# Substitutions in a minibinder against a bacterial ABM domain-containing protein

The binder covers a helical surface of its target, a bacterial ABM domain-containing protein. Two stretches of the target chain form this site, which mixes alanines and larger hydrophobic side chains with lysines, acidic residues and a glutamine.

Target sequence: MTTLFVRHEVSDYTSWRKIYDAFHQVQKANGVTAEAVYRATDNPNDITVTHEFATLEAAQAFSKLEELKAAMSKGGVLGTPTVWFANKT

Starting binder sequence: DKPLIEGFRKKLEKIRDAGKAQELLDSAASIFRDFFEENGYDVSGSTDIDDSGRAIAQDDGFSPDDVIDFMLQNFAALLTLVKRAEAAAANN

Folding the sequences together gives this model.
């Protein structure tokens, strides 16, 4: 089981979250088995998202879609997202 | 699936060009469902279409081009999910 982590700052959480929620079916169709959204305790606009996958290959393929979506997210994401993968033990 | 996705894009562009971009948001689920049924898919029981359409309708800040892109990405995902459901039913 592989988790994709994406961290980025957003300008408005509520606006970003509506867009995030509109992609739930895209997550499901691309093999996301669980997701979570975290807001940093010292900056609630510093967002980390997790997406769990059965395989690293699925996580890597989805991460390429996330980069495209981030480029299309016009009101939400500030700067370049930080992306990494880890296996759940 | 390229011809089907292109056909859906053309349908959305016609609605936008007719000045009905708000209909894309307000009726997204019906637009998805009608197009699938026009192309021979039985989607009468799909909760994924309803959930996708509802989430799109909640987002009221889009330009017309942005909403078309979101609907196309969701359509491609819904097509994958509909085909997956058909394959599962065929294996009973």
């Amino acid at each position: 089981m592989t988790t994709l982590f994406v961290r980025h700052e957003v300008s408005d959480y509520t606006s970003w979250r509506k867009i995030y929620d509109a992609f739930h079916q895209v997550q499901k169709a691309n093999g996301v088995t669980a997701e979570a959204v975290y807001r940093a305790t010292d900056n609630p606009n510093d967002i980390t998202v997790t997406h769990e996958f059965a395989t690293l290959e699925a996580a890597q393929a989805f991460s390429k879609l996330e980069e495209l979506k981030a480029a299309m997210s016009k009101g939400g994401v500030l700067g370049t997202p930080t992306v990494w993968f880890a296996n759940k033990t | 699936d390229k011809p089907l996705i292109e056909g859906f894009r053309k349908k959305l562009e016609k609605i936008r060009d007719a000045g009905k971009a708000q209909e894309l948001l307000d009726s997204a689920a019906s637009i998805f469902r009608d197009f699938f049924e026009e192309n021979g898919y039985d989607v009468s029981g799909s909760t994924d279409i309803d959930d996708s359409g509802r989430a799109i309708a909640q987002d009221d800040g889009f330009s017309p081009d942005d909403v078309i892109d979101f609907m196309l990405q969701n359509f491609a995902a819904l097509l994958t999910l509909v085909k997956r459901a058909e394959a599962a039913a065929a294996n009973n």

The 92-residue minibinder meets this surface with helix 3, helix 4 and the loop between them. All structures and changes in binding described here are computed predictions, not measurements. Each candidate is made from, and compared with, the best design so far. Residues belong to the binder unless identified as the target's.

## The paired helices

Candidate 1 carries A77S, at a helix 4 alanine that rests against target Val26. It is a much poorer predicted binder than the start. No reliable bound arrangement emerges, but a hydroxyl plausibly suits this close, nonpolar contact badly.

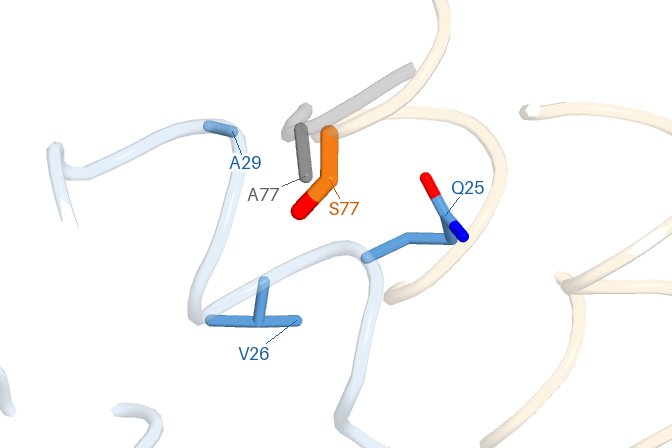
A77S beside target Gln25, Val26 and Ala29, with the old side chain gray, the new one orange and target residues blue. In every panel, a dashed line is a polar contact in that particular model; the discussion ignores those that don't recur across predictions.

Candidate 2 combines S52A+Q73M. Ser52 in helix 3 touches target Gln25, and Gln73 in helix 4 lies against target Phe23. The pair is predicted to be strongly beneficial and is carried forward. Ala52 keeps the serine's contact, Met73 reaches target Glu67 and Leu68 as well as Phe23, and Phe70 gains target Ala71. A flexible, nonpolar chain bridging both target stretches is a likely explanation, although neither substitution is tested alone.

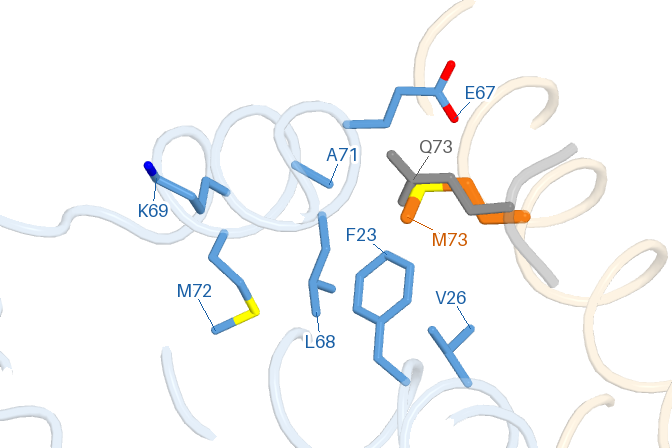
Q73M among target residues including Phe23, Glu67 and Leu68.

In candidate 3, D51E+L78F alters two neighbours of target Gln25: Asp51 in helix 3 grazes it, and Leu78 in helix 4 sits against it. The result is a far poorer predicted binder that cannot be placed on the target with confidence. Either larger side chain might crowd the glutamine.

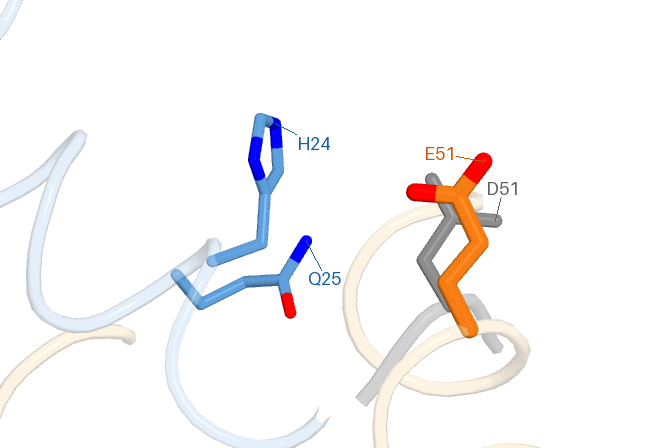
D51E laid onto the earlier design's pose, near target His24 and Gln25.

Candidate 4, N74L, replaces a helix 4 asparagine that hydrogen-bonds to the backbone of target Ala22. The substitution is predicted to be strongly deleterious. Leu74 only brushes target Ala22, Phe23, Gln25 and Val26. Leucine is similar in size but lacks the amide, so the lost hydrogen bond is the probable cause.

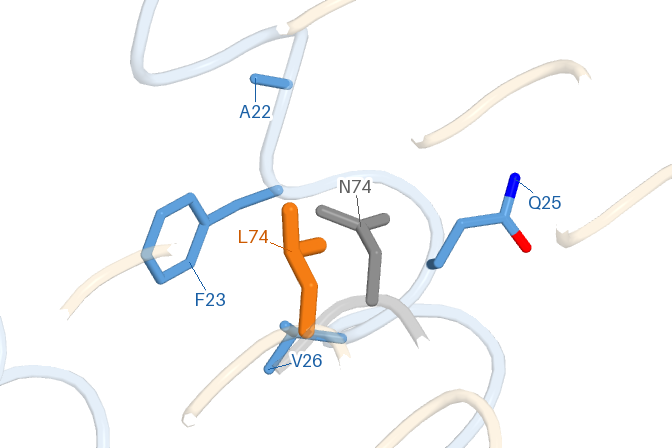
N74L with target Ala22, Phe23, Gln25 and Val26.

Candidate 5 makes the single substitution L78S at the leucine beside target Gln25. This is a much poorer predicted binder, with no dependable model of the complex. Serine probably lacks the nonpolar bulk to support that contact or the binder's own helix packing.

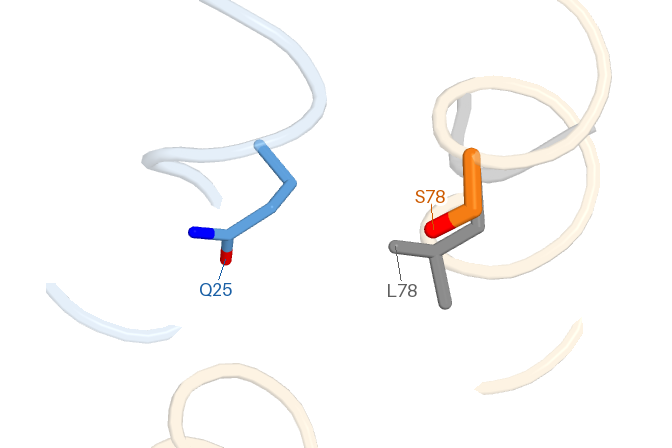
L78S superimposed on the earlier design's pose, beside target Gln25.

## The loop and the end of helix 3

Candidate 6 introduces D59L in the loop, where the aspartate contacts target Lys18 and Ile19. It is a better predicted binder and becomes the best design so far. Leu59 retains both contacts and adds target Ala22. Despite the lysine's charge, this patch seems to favor a hydrophobic partner, which can lie along the lysine's hydrocarbon stem and its nonpolar neighbours.

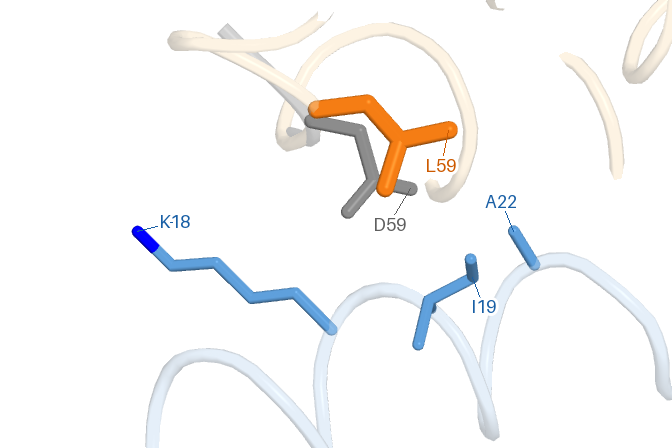
D59L with target Lys18, Ile19 and Ala22.

Candidate 7, Q58T, shortens a helix 3 residue that touches target Lys18. The change is predicted to be neutral and is not retained. Thr58 preserves the contact, which may be all this position needs, although Leu59 loses target Ile19 and Ala22.

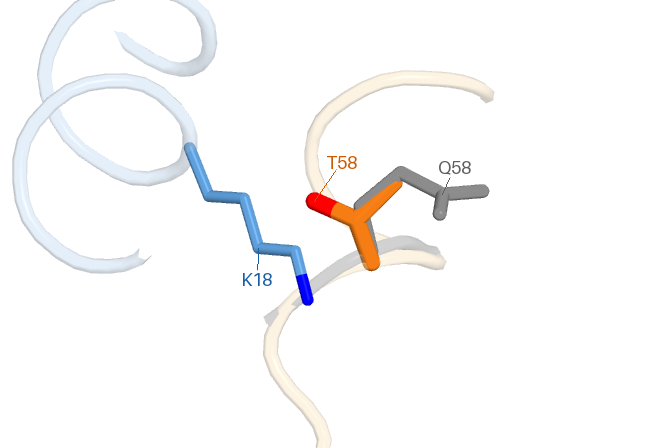
Q58T beside target Lys18.

## Positions around target Ala22 and Gln25

Candidate 8 pairs A55S+L81R. Ala55 in helix 3 meets target Ala22, while Leu81 in helix 4 covers target Gln25, Lys28 and Ala29. Together the substitutions are predicted to be deleterious. Ser55 keeps its contact, but Arg81 loses target Gln25 and brings a positive charge close to target Lys28. Repulsion is a reasonable explanation, though the serine may contribute.

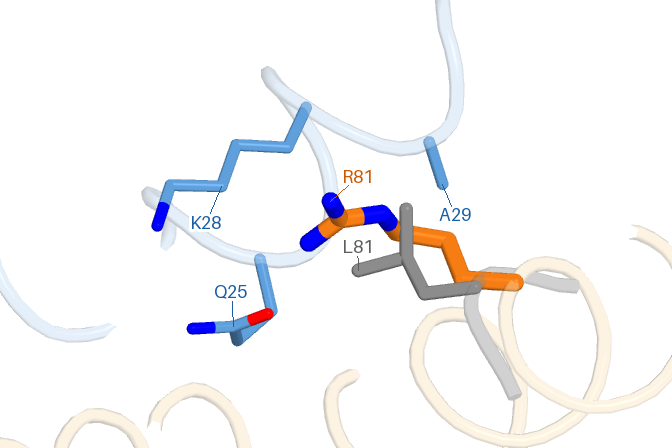
L81R with target Gln25, Lys28 and Ala29.

With D51G+L78F, candidate 9 changes the aspartate that skims target Gln25 and the leucine that leans on it. It is a poorer predicted binder. Phe78 still meets the glutamine, but Gly51 makes no lasting contact, Ala52 loses target Gln25, and Asp48 no longer nestles against target Lys28. Glycine may loosen helix 3, or the ring may displace it.

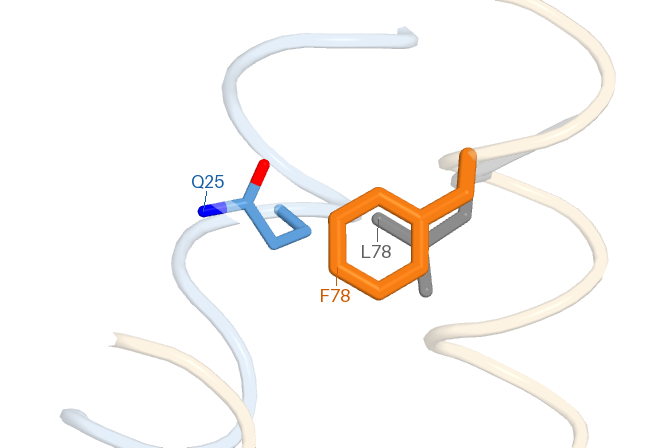
L78F beside target Gln25.

Candidate 10, N74W+L78T, replaces the asparagine bonded to the backbone of target Ala22 and the leucine next to target Gln25. The combination is predicted to be highly deleterious, and its position on the target is uncertain. Tryptophan probably cannot reproduce the compact hydrogen bond, and threonine offers less nonpolar surface than leucine.

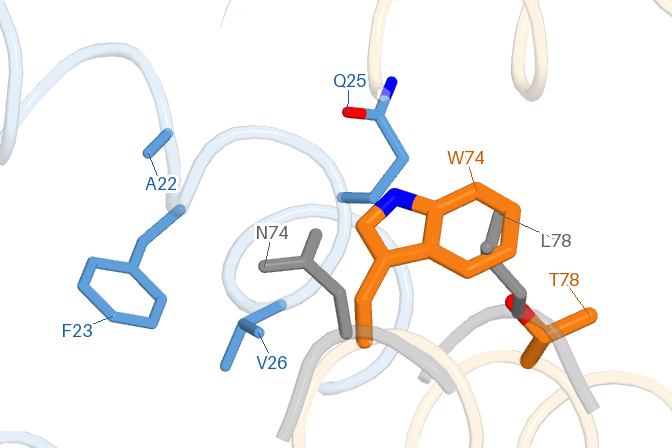
N74W+L78T laid onto the earlier design's pose, with target Ala22, Phe23, Gln25 and Val26.

Candidate 11 carries D51H+A77N, where Asp51 lightly contacts target Gln25 and Ala77 abuts target Val26. A far poorer predicted binder results, without a trustworthy bound model. As with A77S, a larger, polar residue may fit badly against the valine, but the histidine's effect cannot be separated.

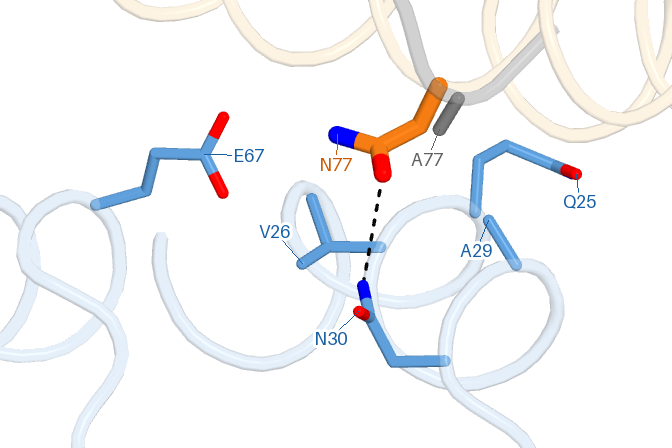
A77N among target Gln25, Val26, Ala29, Asn30 and Glu67.

## The early turns of helix 4 and the interface edges

Candidate 12 places D66R+F70G in helix 4. Asp66 forms a salt bridge with target Lys74, and Phe70 spans target Ile19, Phe23, Ala71 and Lys74. The pair is predicted to be strongly deleterious. Arg66 trades the salt bridge for hydrogen bonds to the backbone of target Met72 and Lys74, while Gly70 scarcely reaches target Phe23. Lost packing, greater helix flexibility and the charge reversal could all contribute.

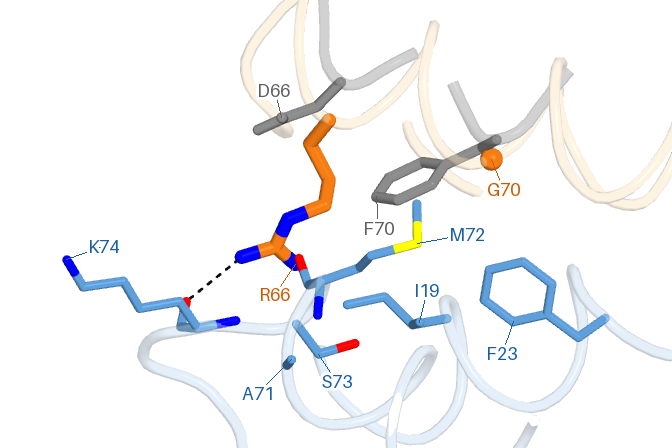
D66R+F70G with target Ile19, Phe23 and Ala71 through Lys74.

In candidate 13, A52S+M73I restores the serine beside target Gln25 and replaces the methionine touching target Phe23, Glu67 and Leu68. It is a comparable predicted binder and is not carried forward. Ser52 keeps its contact, and Ile73 retains target Phe23 and Glu67. This suggests, without proving, that candidate 2 owes more to a hydrophobic residue at 73 than to Ala52.

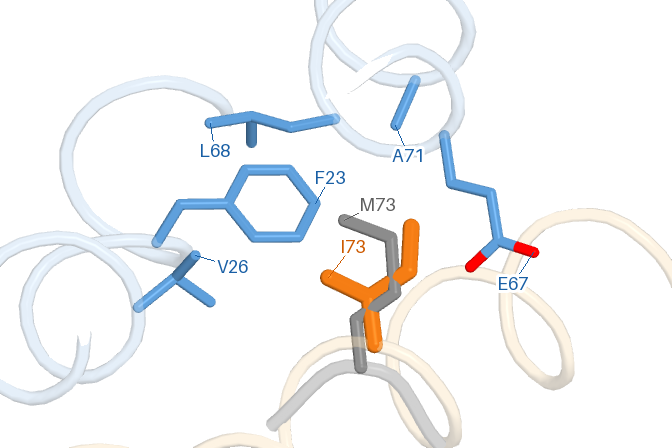
M73I with target Phe23, Val26, Glu67, Leu68 and Ala71.

Candidate 14 is L59F+F70V. Leu59 contacts target Lys18, Ile19 and Ala22, and Phe70 lies across target Ile19, Phe23, Ala71 and Lys74. This is a poorer predicted binder. Phe59 keeps the leucine's partners, whereas Val70 makes only glancing contacts. Valine's short reach and lower helix propensity may be responsible, although a cost from Phe59 remains possible.

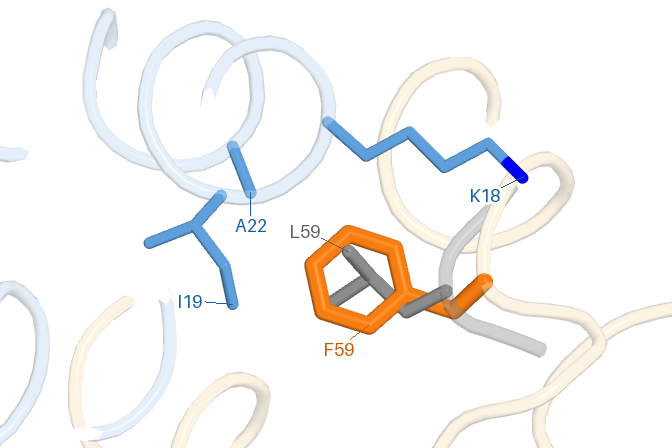
L59F with target Lys18, Ile19 and Ala22.

Candidate 15 combines D48Y+L78T. Both original residues touch target Gln25, and Asp48 in helix 3 also forms a salt bridge with target Lys28. The substitutions are predicted to be deleterious. Tyr48 makes a backbone hydrogen bond with target Gln25, Thr78 also bonds to that residue, and Asp51 takes over the salt bridge. These polar links may not repay the packing lost at Ala52, Gln58 and Leu59 or the removal of Leu78.

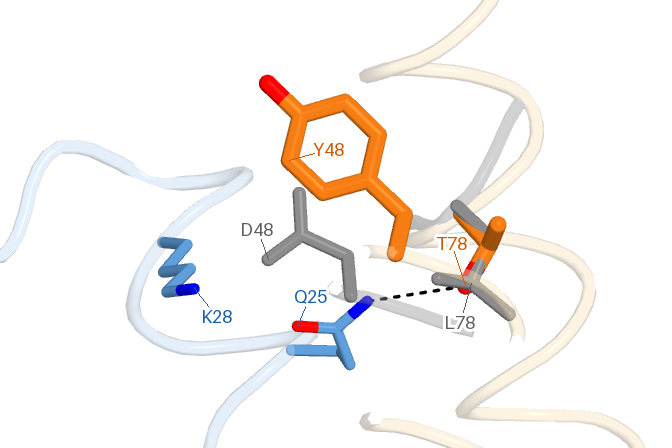
D48Y+L78T with target Gln25 and Lys28.

Candidate 16, D48S+F70L, changes the aspartate paired with target Lys28 and the ring that covers target Ile19, Phe23, Ala71 and Lys74. It is a better predicted binder, and both substitutions are kept. Ser48 hydrogen-bonds to target Gln25 and Lys28, while Leu70 retains only target Lys74. Phe62 gains target Ser15 and Lys18, though Ala52, Gln58 and Leu59 lose contacts. The new hydrogen bonds may help, but the contacts do not clearly explain the gain, and neither substitution is isolated. The same three residues lose contacts in candidate 15, so those losses alone are unlikely to decide either outcome.

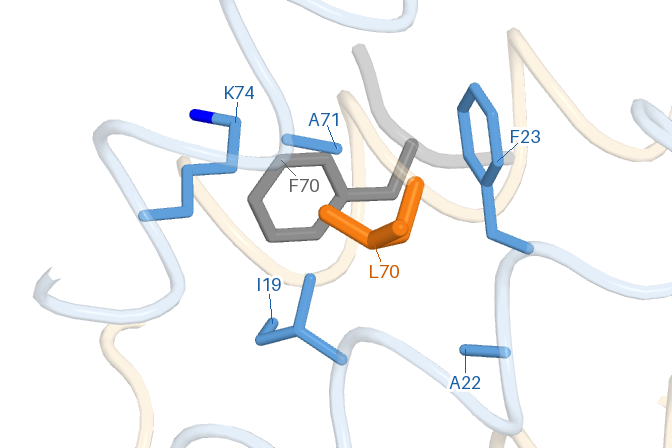
F70L with target Ile19, Ala22, Phe23, Ala71 and Lys74.

Candidate 17, F62Y, adds a hydroxyl to the loop ring lying against target Ser15, Lys18 and Ile19. The substitution is predicted to be neutral and is not adopted. Tyr62 hydrogen-bonds to the backbone of target Ser15 and keeps the other contacts. The new bond may merely offset those the hydroxyl would make with water.

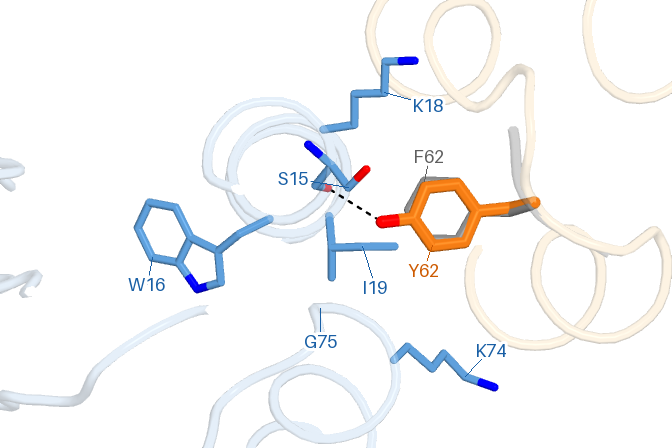
F62Y among target residues including Ser15, Lys18 and Ile19.

## The whole interface

The best design overall is candidate 16, which carries D48S+S52A+D59L+F70L+Q73M. It is a far better predicted binder than the start, and its interface is modelled with confidence.

Final binder sequence: DKPLIEGFRKKLEKIRDAGKAQELLDSAASIFRDFFEENGYDVSGSTSIDDAGRAIAQLDGFSPDDVIDLMLMNFAALLTLVKRAEAAAANN

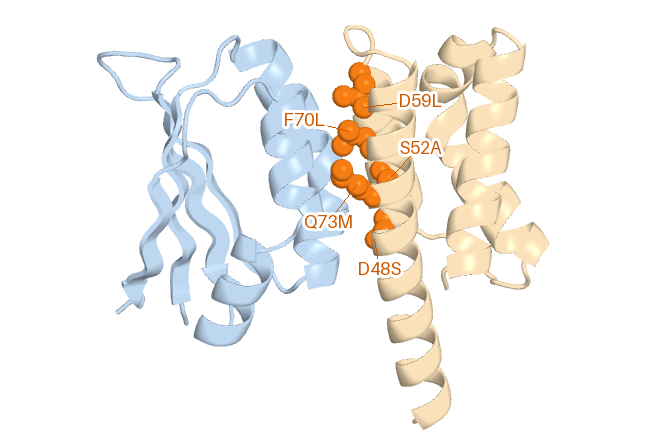
The final complex, with the target pale blue, the binder pale orange and side chains that differ from the start as orange spheres.

The predictions favor an interface built on helix 4, with Asn74 bonding to the backbone of target Ala22, a small Ala77 against target Val26, and Leu78 beside target Gln25. In the loop, they prefer leucine to aspartate at 59 and accept phenylalanine or tyrosine at 62. Paired substitutions give more tentative support to methionine or isoleucine at 73 against target Phe23, a sizeable hydrophobic residue at 70, and leucine at 81. At the edges, the favored design offers Ser48 to target Gln25 and Lys28, Asp60 to target Lys18, and Asp66 and Asp69 to target Lys74.

The predictions disfavor removing the amide at 74 or placing polar residues at 77 or 78. With less certainty, they also argue against phenylalanine at 78, glycine or valine at 70, and arginine near the target's lysines.